# Reshaping a nanobody against a YCII-related protein

The target is a YCII-related domain-containing protein from Gammaproteobacteria, and the sequence used here may represent just one domain of it.

Target sequence: MKYMLLIYNNPEQQPAYGTPEFETMMAGFFAANEKMKSDGVLVDGESLKEPQTATSVRIKAGKTETMDGPFAETREYLGGYYVVDVPDEESAIKYAEMIPSATFGTIEVRAMMDYNPAG

The binding site spans a helical surface rich in phenylalanine and methionine, a neighbouring strand bearing acidic side chains, and nearby loop residues. The binder was a 125-residue nanobody (VHH).

Starting nanobody sequence: QVQLVESGGGSVQAGGSLRLSCAASGQTSSIDVYGWFRQAPGKEREGVAALKTRFGRTYYADSVKGRFTVSLDNAKNTVYLQMNSLKPEDTALYYCAAVNLFMLDPLEPEIYNYWGQGTQVTVSA

Modelled complex:
């Protein structure tokens, strides 16, 4: 079953470049990457640019509205995702715990829609 | 251990084209991202283009979008940077880089473990 691991970053808790905390974070990303690959569960993943670069779009009364920045105003903003193929949610959570953003922010684990017809 | 060797640099007039090559050797099967970087004299090294080997996704700096194309020949373990419509501001030492990390910003030089020696590109007005 595929799960999306949605990475939400807290900018107030991000390790600064050039600090020992940053090096520890990088080592954690390398370890998580290697573990997901060696276990054969890594399906996809991508990083997003900073939320300040985002544009939000909606249609209201037939008119397009745009706003600078992300739709949700929060302490934690979407920074990227992984997709893993694992037996259950418990397994997905174990991989999420390895991602450094679980310490400096939050990982949301969400099951993806299953369209497997043969099953 | 991964080794990277760039080639294909040279001098060209503005509007011209060059193709850079980066031959990778060693433990290349574990590489998740190849990147191209450049550094002009007195400036910081900056990301130009990158390719994530899973699904072949490509990334470009805004200054080169539509002009540069990154590609990978898996059989030869060689990454290419096709540079078209070159401008004098593209003059720099170009570096090939690689990393065993799928996540994070592929145009950020700080994530990369392996670096080539660089190849010079000079674009005259």
């Amino acid at each position: 079953m595929k799960y999306m691991l949605l990475i939400y970053n807290n900018p107030e808790q991000q390790p600064a470049y050039g600090t020992p905390e940053f090096e520890t974070m990088m080592a954690g990303f390398f370890a998580a990457n290697e573990k997901m690959k060696s276990d054969g569960v890594l399906v996809d993943g991508e990083s997003l640019k900073e939320p300040q670069t985002a544009t939000s779009v909606r249609i209201k009364a037939g008119k397009t509205e745009t706003m600078d920045g992300p739709f949700a105003e929060t302490r934690e903003y979407l920074g990227g995702y992984y997709v893993v193929d694992v037996p259950d949610e418990e397994s997905a959570i174990k991989y999420a715990e390895m991602i450094p953003s679980a310490t400096f922010g939050t990982i949301e684990v969400r099951a993806m829609m299953d369209y497997n017809p043969a099953g | 251990q991964v080794q990277l060797v760039e080639s294909g640099g040279g001098s060209v007039q503005a509007g011209g084209s060059l193709r850079l090559s980066c031959a990778a050797s060693g433990q290349t099967s574990s590489i998740d991202v190849y990147g191209w970087f450049r550094q002009a004299p007195g400036k910081e090294r900056e990301g130009v283009a990158a390719l994530k080997t899973r699904f072949g996704r490509t990334y470009y700096a805004d200054s080169v979008k539509g002009r540069f194309t990154v590609s990978l020949d898996n059989a030869k373990n060689t990454v290419y940077l096709q540079m078209n419509s070159l401008k004098p501001e593209d003059t720099a030492l170009y570096y090939c880089a690689a990393v065993n990390l799928f996540m994070l910003d592929p145009l950020e030089p700080e994530i990369y473990n392996y670096w080539g020696q660089g190849t010079q590109v000079t674009v005259s007005a």

Residues are numbered sequentially along each chain, without an antibody numbering scheme. All structures and outcomes here were computed, and none was measured in an experiment.

In the starting model, the nanobody's CDR1 loop met target N33 and K37, CDR2 lay along target residues 42 to 46, and CDR3 reached both that stretch and the helical surface. Every mutation was made in the nanobody, and each mutant was built from and compared with the incumbent, the best design up to that point.

## 1. R54F and Y59F

The first mutant put phenylalanine at two CDR2 positions. R54 had rested against target L42, while Y59 had packed against target E46 and hydrogen-bonded to it.

The modelled interface deteriorated, and the starting design remained the incumbent. The mutant could not be placed reliably on the target, so its contacts were unknown. Both mutations removed polar groups beside an acidic strand, which may have mattered, but their effects could not be separated.

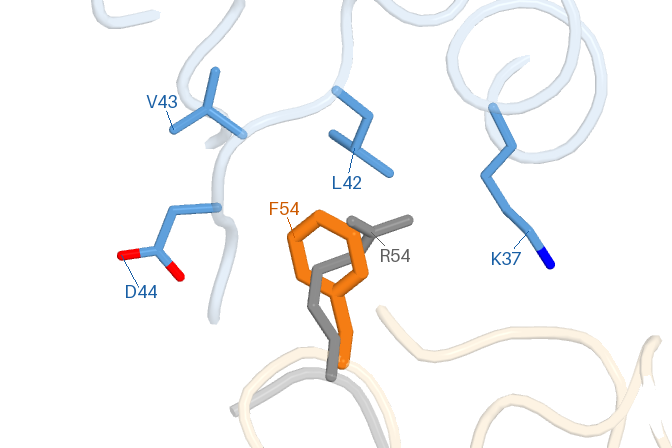
R54F is shown near target K37, L42, V43 and D44, with the old side chain in gray, the new one in orange and target residues in blue. Each close-up shows one of several predicted models, with close polar atoms joined by dashes; only those that persist from model to model count as bonds in the text.

## 2. Y59P

Next, CDR2 residue Y59 alone became proline, replacing the ring and hydroxyl that had engaged target E46.

The modelled interface was essentially unchanged, and the mutation was not kept. P59 made no consistent contact with the target. In CDR3, F102 lost its backbone hydrogen bond to target N33 but gained packing on target L42 and Y82, and E110 reached target F22. Either the tyrosine contributed little or these shifts made up for it.

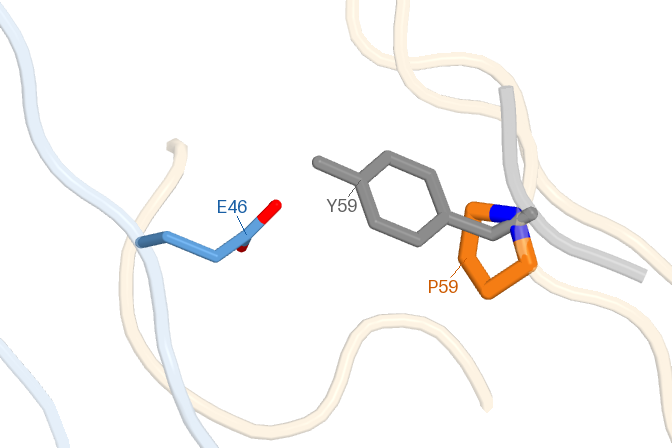
Y59P is shown beside target E46.

## 3. S30R and F55Y

This mutant paired S30R in CDR1 with F55Y in CDR2. The backbone of S30 had hydrogen-bonded to target K37, and F55 had lain against target V43 and D44.

The modelled interface deteriorated sharply, and both mutations were dropped. No dependable binding mode emerged. Arginine may have been repelled by target K37, or the added tyrosine hydroxyl may have fitted poorly against the strand, but neither was tested alone.

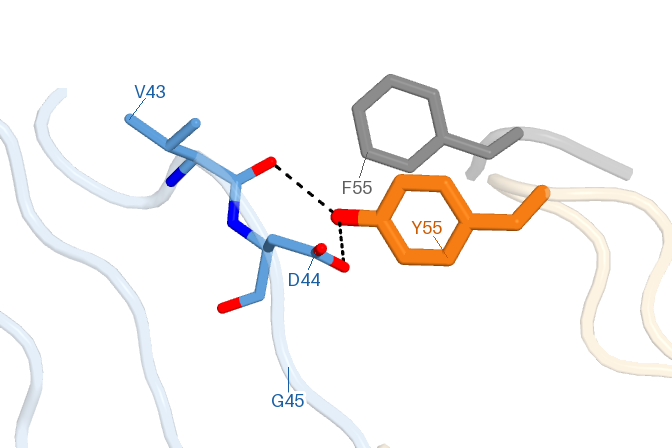
F55Y is shown with target V43, D44 and G45.

## 4. V99L

In CDR3, V99 had packed against F30 on the target's helical surface. It was lengthened by one carbon to leucine.

The modelled interface improved, making this mutant the new incumbent. L99 still touched target F30, while nanobody F102 gained contact with target L42 and M103 lost contact with target S47. Leucine's longer reach probably let it cover the aromatic ring better, although the small adjustment of the loop may also have helped.

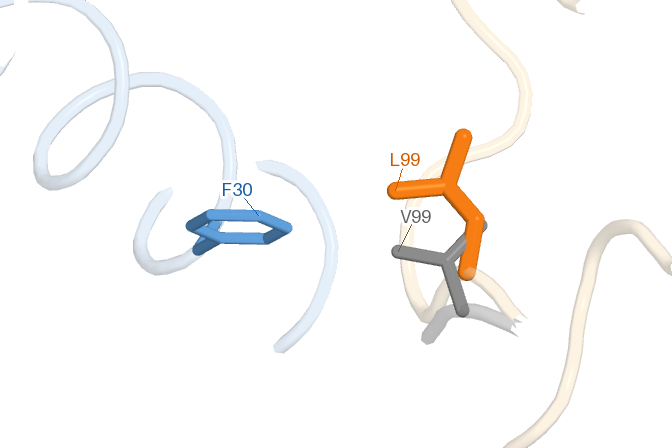
V99L is shown against target F30.

## 5. R54K and M103I

Here R54K in CDR2 was combined with M103I in CDR3. In the incumbent, R54 only grazed target L42 and V43, whereas M103 lay against target G45, E46, G80, Y81 and Y82.

The modelled interface improved again, and both mutations joined V99L in the incumbent. K54 hydrogen-bonded to the backbone of target L42 and V43. I103 kept target G45, E46 and Y82, gave up G80 and Y81, and gained F29.

Lysine's amino group suits exposed backbone carbonyls, and isoleucine offers a firmer hydrophobic shape than flexible methionine. Either could explain the gain, so the credit belonged to the pair.

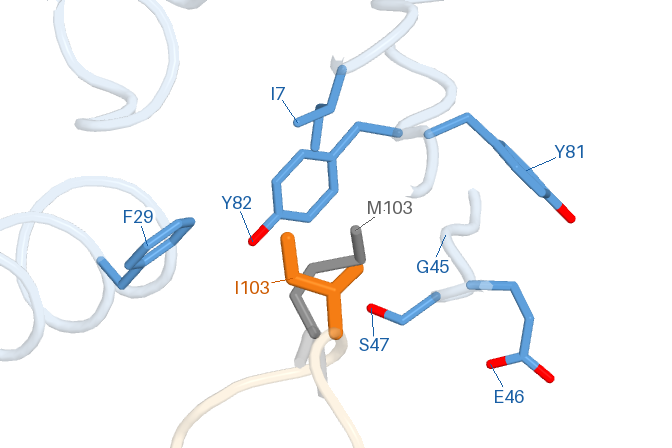
M103I is shown among target I7, F29, G45, E46, S47, Y81 and Y82.

## 6. L101I

CDR3 residue L101 had nestled against target F29, F30 and N33. Isoleucine kept its size and hydrophobicity but moved the branch closer to the backbone.

The modelled interface deteriorated severely, so leucine stayed. The prediction no longer settled on a trustworthy complex. Because the two residues are isomers, the likely cause was shape: this part of the helix seemed to need leucine's particular geometry.

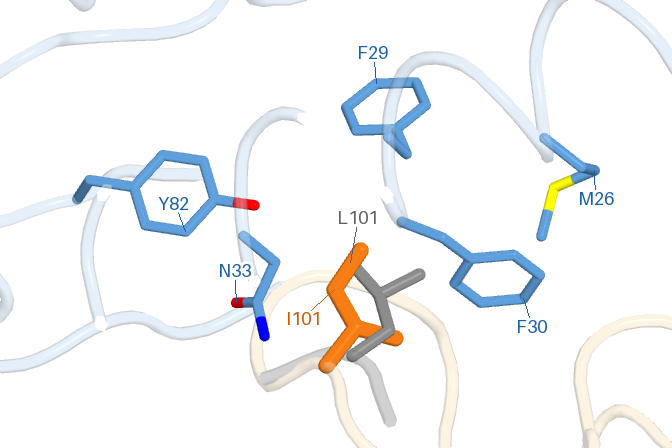
L101I is shown with target M26, F29, F30, N33 and Y82.

## 7. I111V

Further along CDR3, I111 had packed on target M26. Valine shortened it by one carbon.

The result was a large deterioration of the modelled interface, and the incumbent stood. V111 still touched target M26, but nanobody L104 lost target F29, and K54 lost its hydrogen bond to the backbone of target V43. Isoleucine may have helped to position the loop, with effects beyond its own contact.

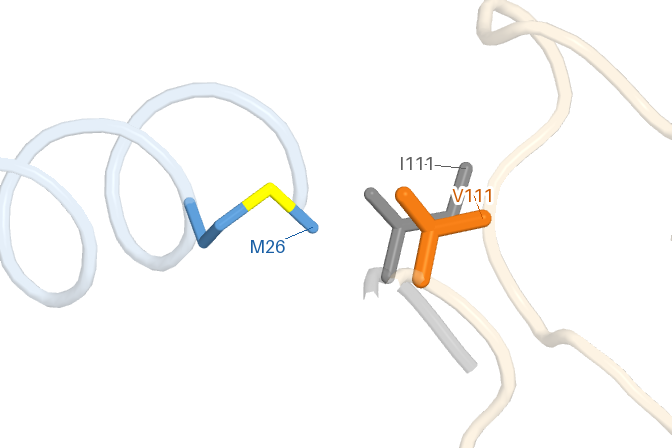
I111V is shown beside target M26.

## 8. L101P

This mutant replaced L101, the CDR3 residue against target F29, F30 and N33, with proline, whose ring constrains the backbone.

The modelled interface deteriorated greatly, and the mutant was set aside. P101 touched target F29 and N33 but not F30. In CDR1, S30 lost its backbone hydrogen bond to target K37, while D32 stopped packing on that lysine and came close to the like-charged target E34. In CDR2, K52 traded a hydrogen bond to the backbone of target G45 for one to S47, and F55 gained contact with target V43.

Such widespread changes suggested that the nanobody sat differently without leucine's fit against the helix.

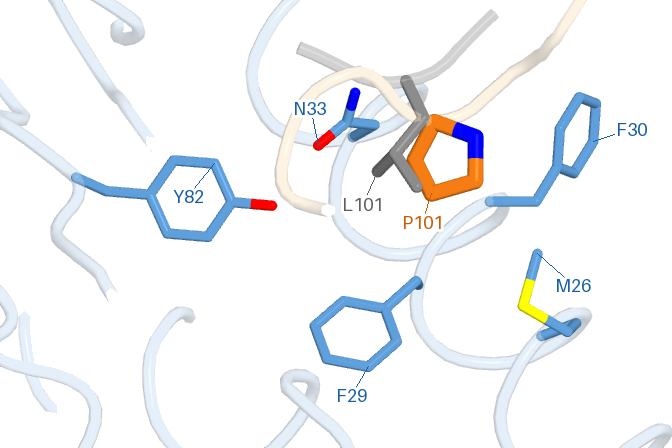
L101P is shown with target M26, F29, F30, N33 and Y82.

## 9. L101I and I103T

Two CDR3 mutations came together, L101I and I103T. L101 had contacted target F29, F30 and N33, and I103 had contacted target F29, G45, E46 and Y82.

The modelled interface deteriorated substantially, and neither was retained. I101 kept both phenylalanines but lost target N33. T103 packed on target G45 and Y82 and hydrogen-bonded to the latter, but lost F29 and E46. Nanobody N100 gained contact with target F30 as L99 lost it, and F102 lost its packing on target D44 and its backbone bond to N33.

L101I had already been very damaging alone, so threonine's own effect was unclear. Its new hydrogen bond did not rescue the mutant.

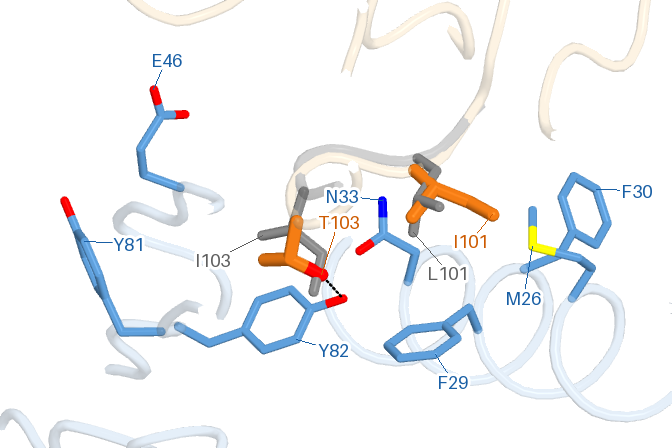
I103T and L101I are shown with target M26, F29, F30, N33, E46, Y81 and Y82.

## 10. F102I

F102 in CDR3 had packed against target L42, D44 and G45, with its backbone hydrogen-bonded to target N33. Isoleucine replaced its flat ring with a smaller, branched group.

This time the modelled interface improved, and F102I was carried forward with the earlier gains. I102 preserved all those contacts and added packing on target Y82. A compact aliphatic side chain probably fitted the space between helix and strand better than the ring had.

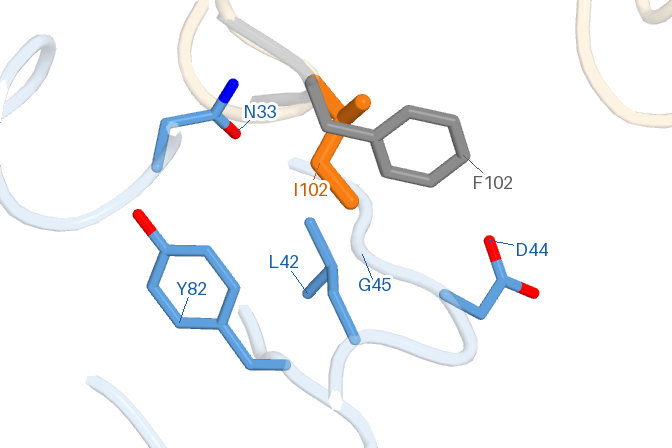
F102I is shown among target N33, L42, D44, G45 and Y82.

## 11. S30G

S30 in CDR1 had hydrogen-bonded to target K37 through its backbone. Glycine removed the side chain altogether.

The modelled interface held steady, and the incumbent kept its serine. G30 made the same hydrogen bond, suggesting that the serine side chain added little to a contact supplied by the main chain.

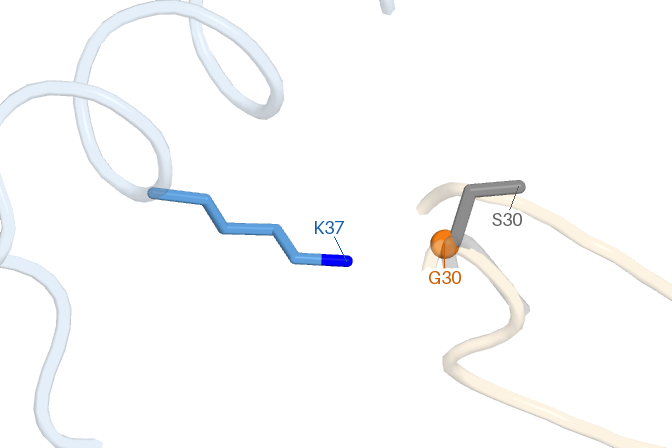
S30G is shown beside target K37.

## 12. I111M

I111, the CDR3 residue resting on target M26, became methionine, which is longer, unbranched and more flexible.

A steep deterioration of the modelled interface ruled this mutant out. M111 still touched target M26 and K54 gained packing on target V43, but L104 again lost target F29. With valine and methionine sharing that loss, isoleucine's exact shape appeared to support the packing of CDR3 against the helix.

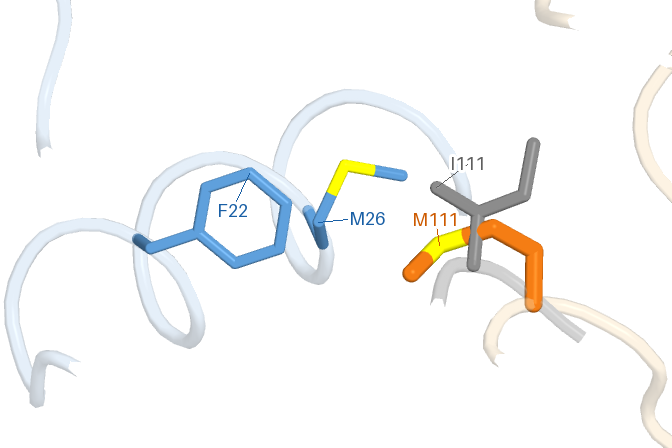
I111M is shown with target F22 and M26.

## 13. K52Y and E110D

This mutant combined K52Y in CDR2 with E110D in CDR3. K52 had formed a salt bridge with target E46 and a hydrogen bond to the backbone of target G45. E110 had leaned on target Y17.

The modelled interface deteriorated heavily, leaving the incumbent in place. Y52 found no lasting contact, whereas D110 still touched target Y17. Nanobody R57 took over the bond to target G45, but K54 lost its bond to target V43 and Y59 its packing on target E46. Removing a positive charge beside the acidic strand was a plausible cause, although E110D may have contributed.

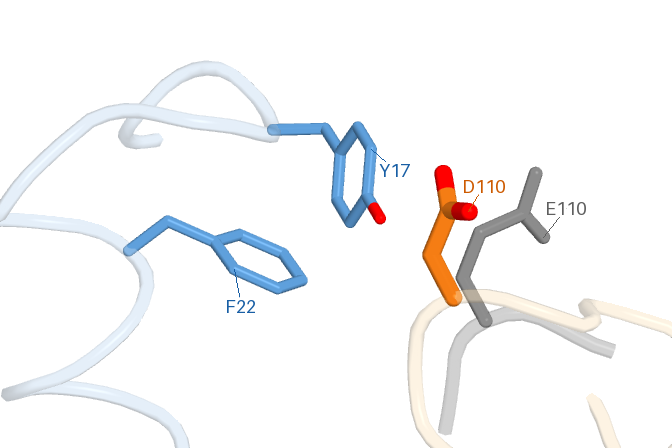
E110D is shown with target Y17 and F22.

## 14. I102V and D105E

Within CDR3, I102 was shortened to valine and D105 lengthened to glutamate. I102 had packed on target L42, D44, G45 and Y82 and made a backbone bond to N33, while D105 had only brushed target S47.

The modelled interface deteriorated, and the pair was discarded. V102 lost target D44 but kept its other partners, E105 only skimmed target S47 and K49, and R57 stopped packing on target E46. Valine may have underfilled the space, with glutamate offering little in return, but neither mutation was isolated.

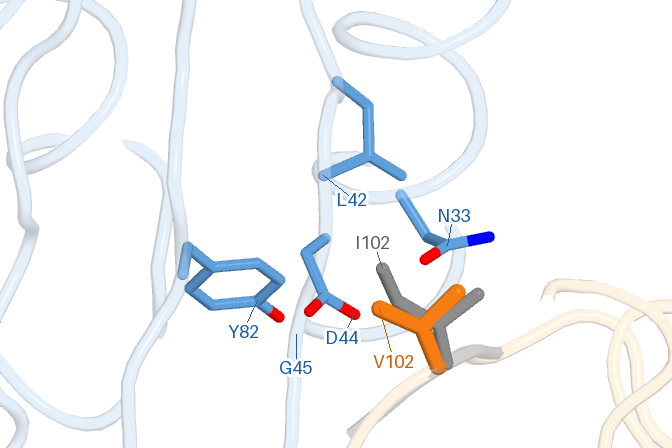
I102V is shown among target N33, L42, D44, G45 and Y82.

## 15. L101W

Tryptophan, with its large double ring, replaced L101 where CDR3 met target F29, F30 and N33.

The modelled interface deteriorated drastically, and leucine was kept. No credible arrangement of the two proteins was predicted. The ring was probably too bulky for a spot that had also rejected isoleucine and proline, consistent with a close fit around leucine.

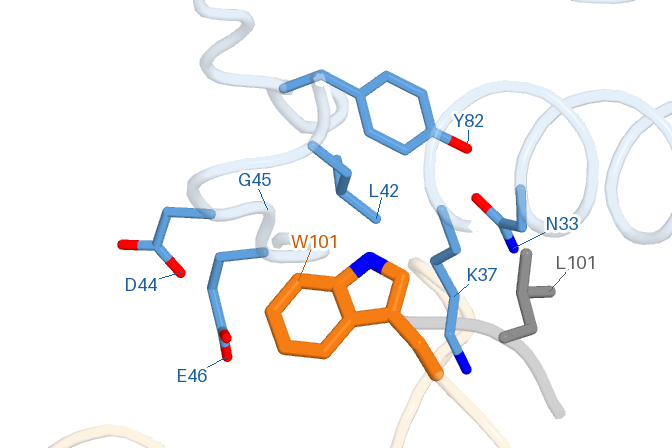
L101W is shown with target N33, K37, L42, D44, G45, E46 and Y82.

## 16. L104V

L104 in CDR3 had packed on target M26 and F29, and its backbone had hydrogen-bonded to target S47. It was replaced with the shorter valine.

The modelled interface deteriorated by a wide margin, so the incumbent was unchanged. V104 kept the backbone bond but lost both hydrophobic contacts. In addition, I102 lost target L42 and I103 lost target F29. Valine was apparently too short to reach the helix, which may have loosened its neighbours.

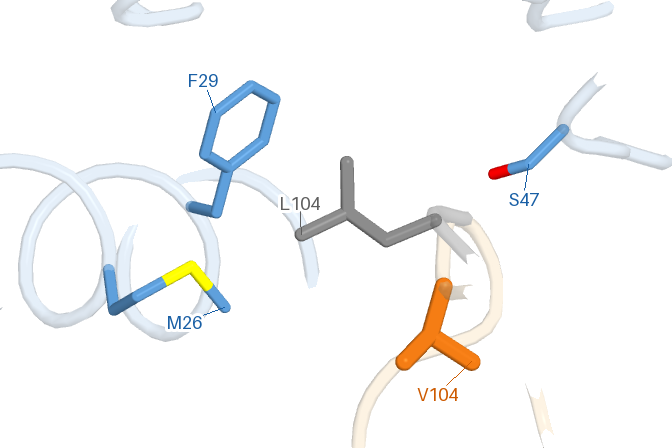
L104V is shown with target M26, F29 and S47.

## 17. I103K

I103 in CDR3 had lain against target F29, G45, E46 and Y82. Lysine introduced a long, positively charged side chain there.

The modelled interface deteriorated markedly, and the mutation was rejected. The mutant's position on the target was too uncertain to assign contacts. Although target E46 offered an opposite charge nearby, burying lysine beside aromatic rings probably cost more than any pairing could repay.

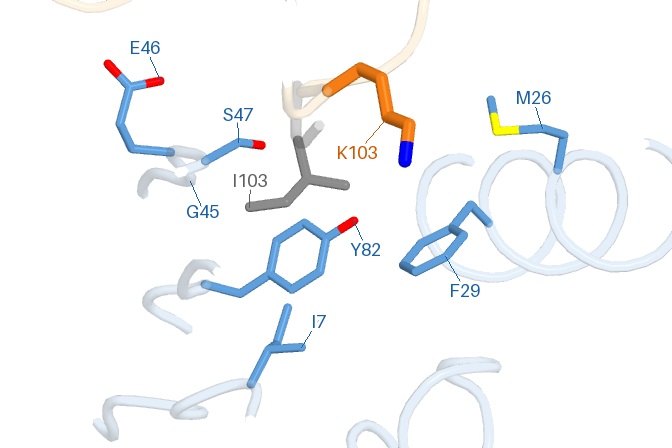
I103K is shown among target I7, M26, F29, G45, E46, S47 and Y82.

## What the target wants from a binder

The best design was mutant 10, carrying R54K, V99L, F102I and M103I. Its modelled interface was confidently predicted and greatly improved over that of the starting nanobody.

Final nanobody sequence: QVQLVESGGGSVQAGGSLRLSCAASGQTSSIDVYGWFRQAPGKEREGVAALKTKFGRTYYADSVKGRFTVSLDNAKNTVYLQMNSLKPEDTALYYCAALNLIILDPLEPEIYNYWGQGTQVTVSA

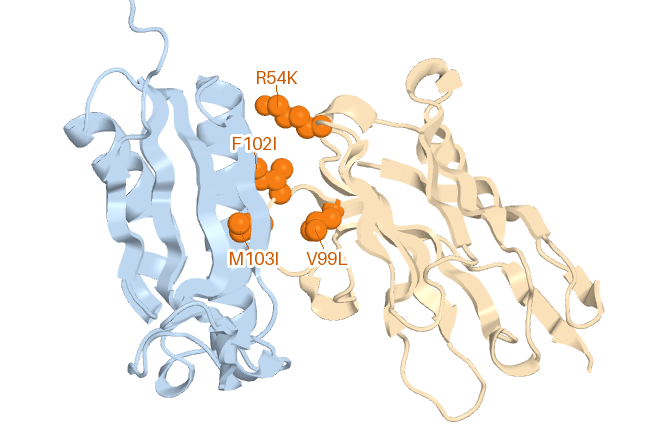
The whole final complex is shown with the target in pale blue, the nanobody in pale orange and side chains that differ from the start as orange spheres.

The predictions favored a CDR3 with precisely shaped aliphatic side chains. Leucines at 99, 101 and 104 covered target M26, F29 and F30, with I111 also resting on M26. Isoleucines at 102 and 103 lay between the helical surface and the strands, both reaching target Y82. Backbone hydrogen bonds to target N33 and S47 accompanied this packing.

Along the acidic strand, the favored design kept a positive CDR2: K52 paired with target E46, R57 with D44 and E46, and K54 bonded to the backbone of L42 and V43. In CDR1, D32 paired with target K37. The evidence for these charges was less direct, since none was changed alone. Nanobody positions 30 and 59 tolerated glycine and proline, respectively, without benefit.

The predictions argued against replacing L101 or I111, even with close chemical relatives, and against shortening L104 or putting lysine at 103. At this site, they rewarded side chains that matched the target's shape, and hydrophobicity alone was not enough.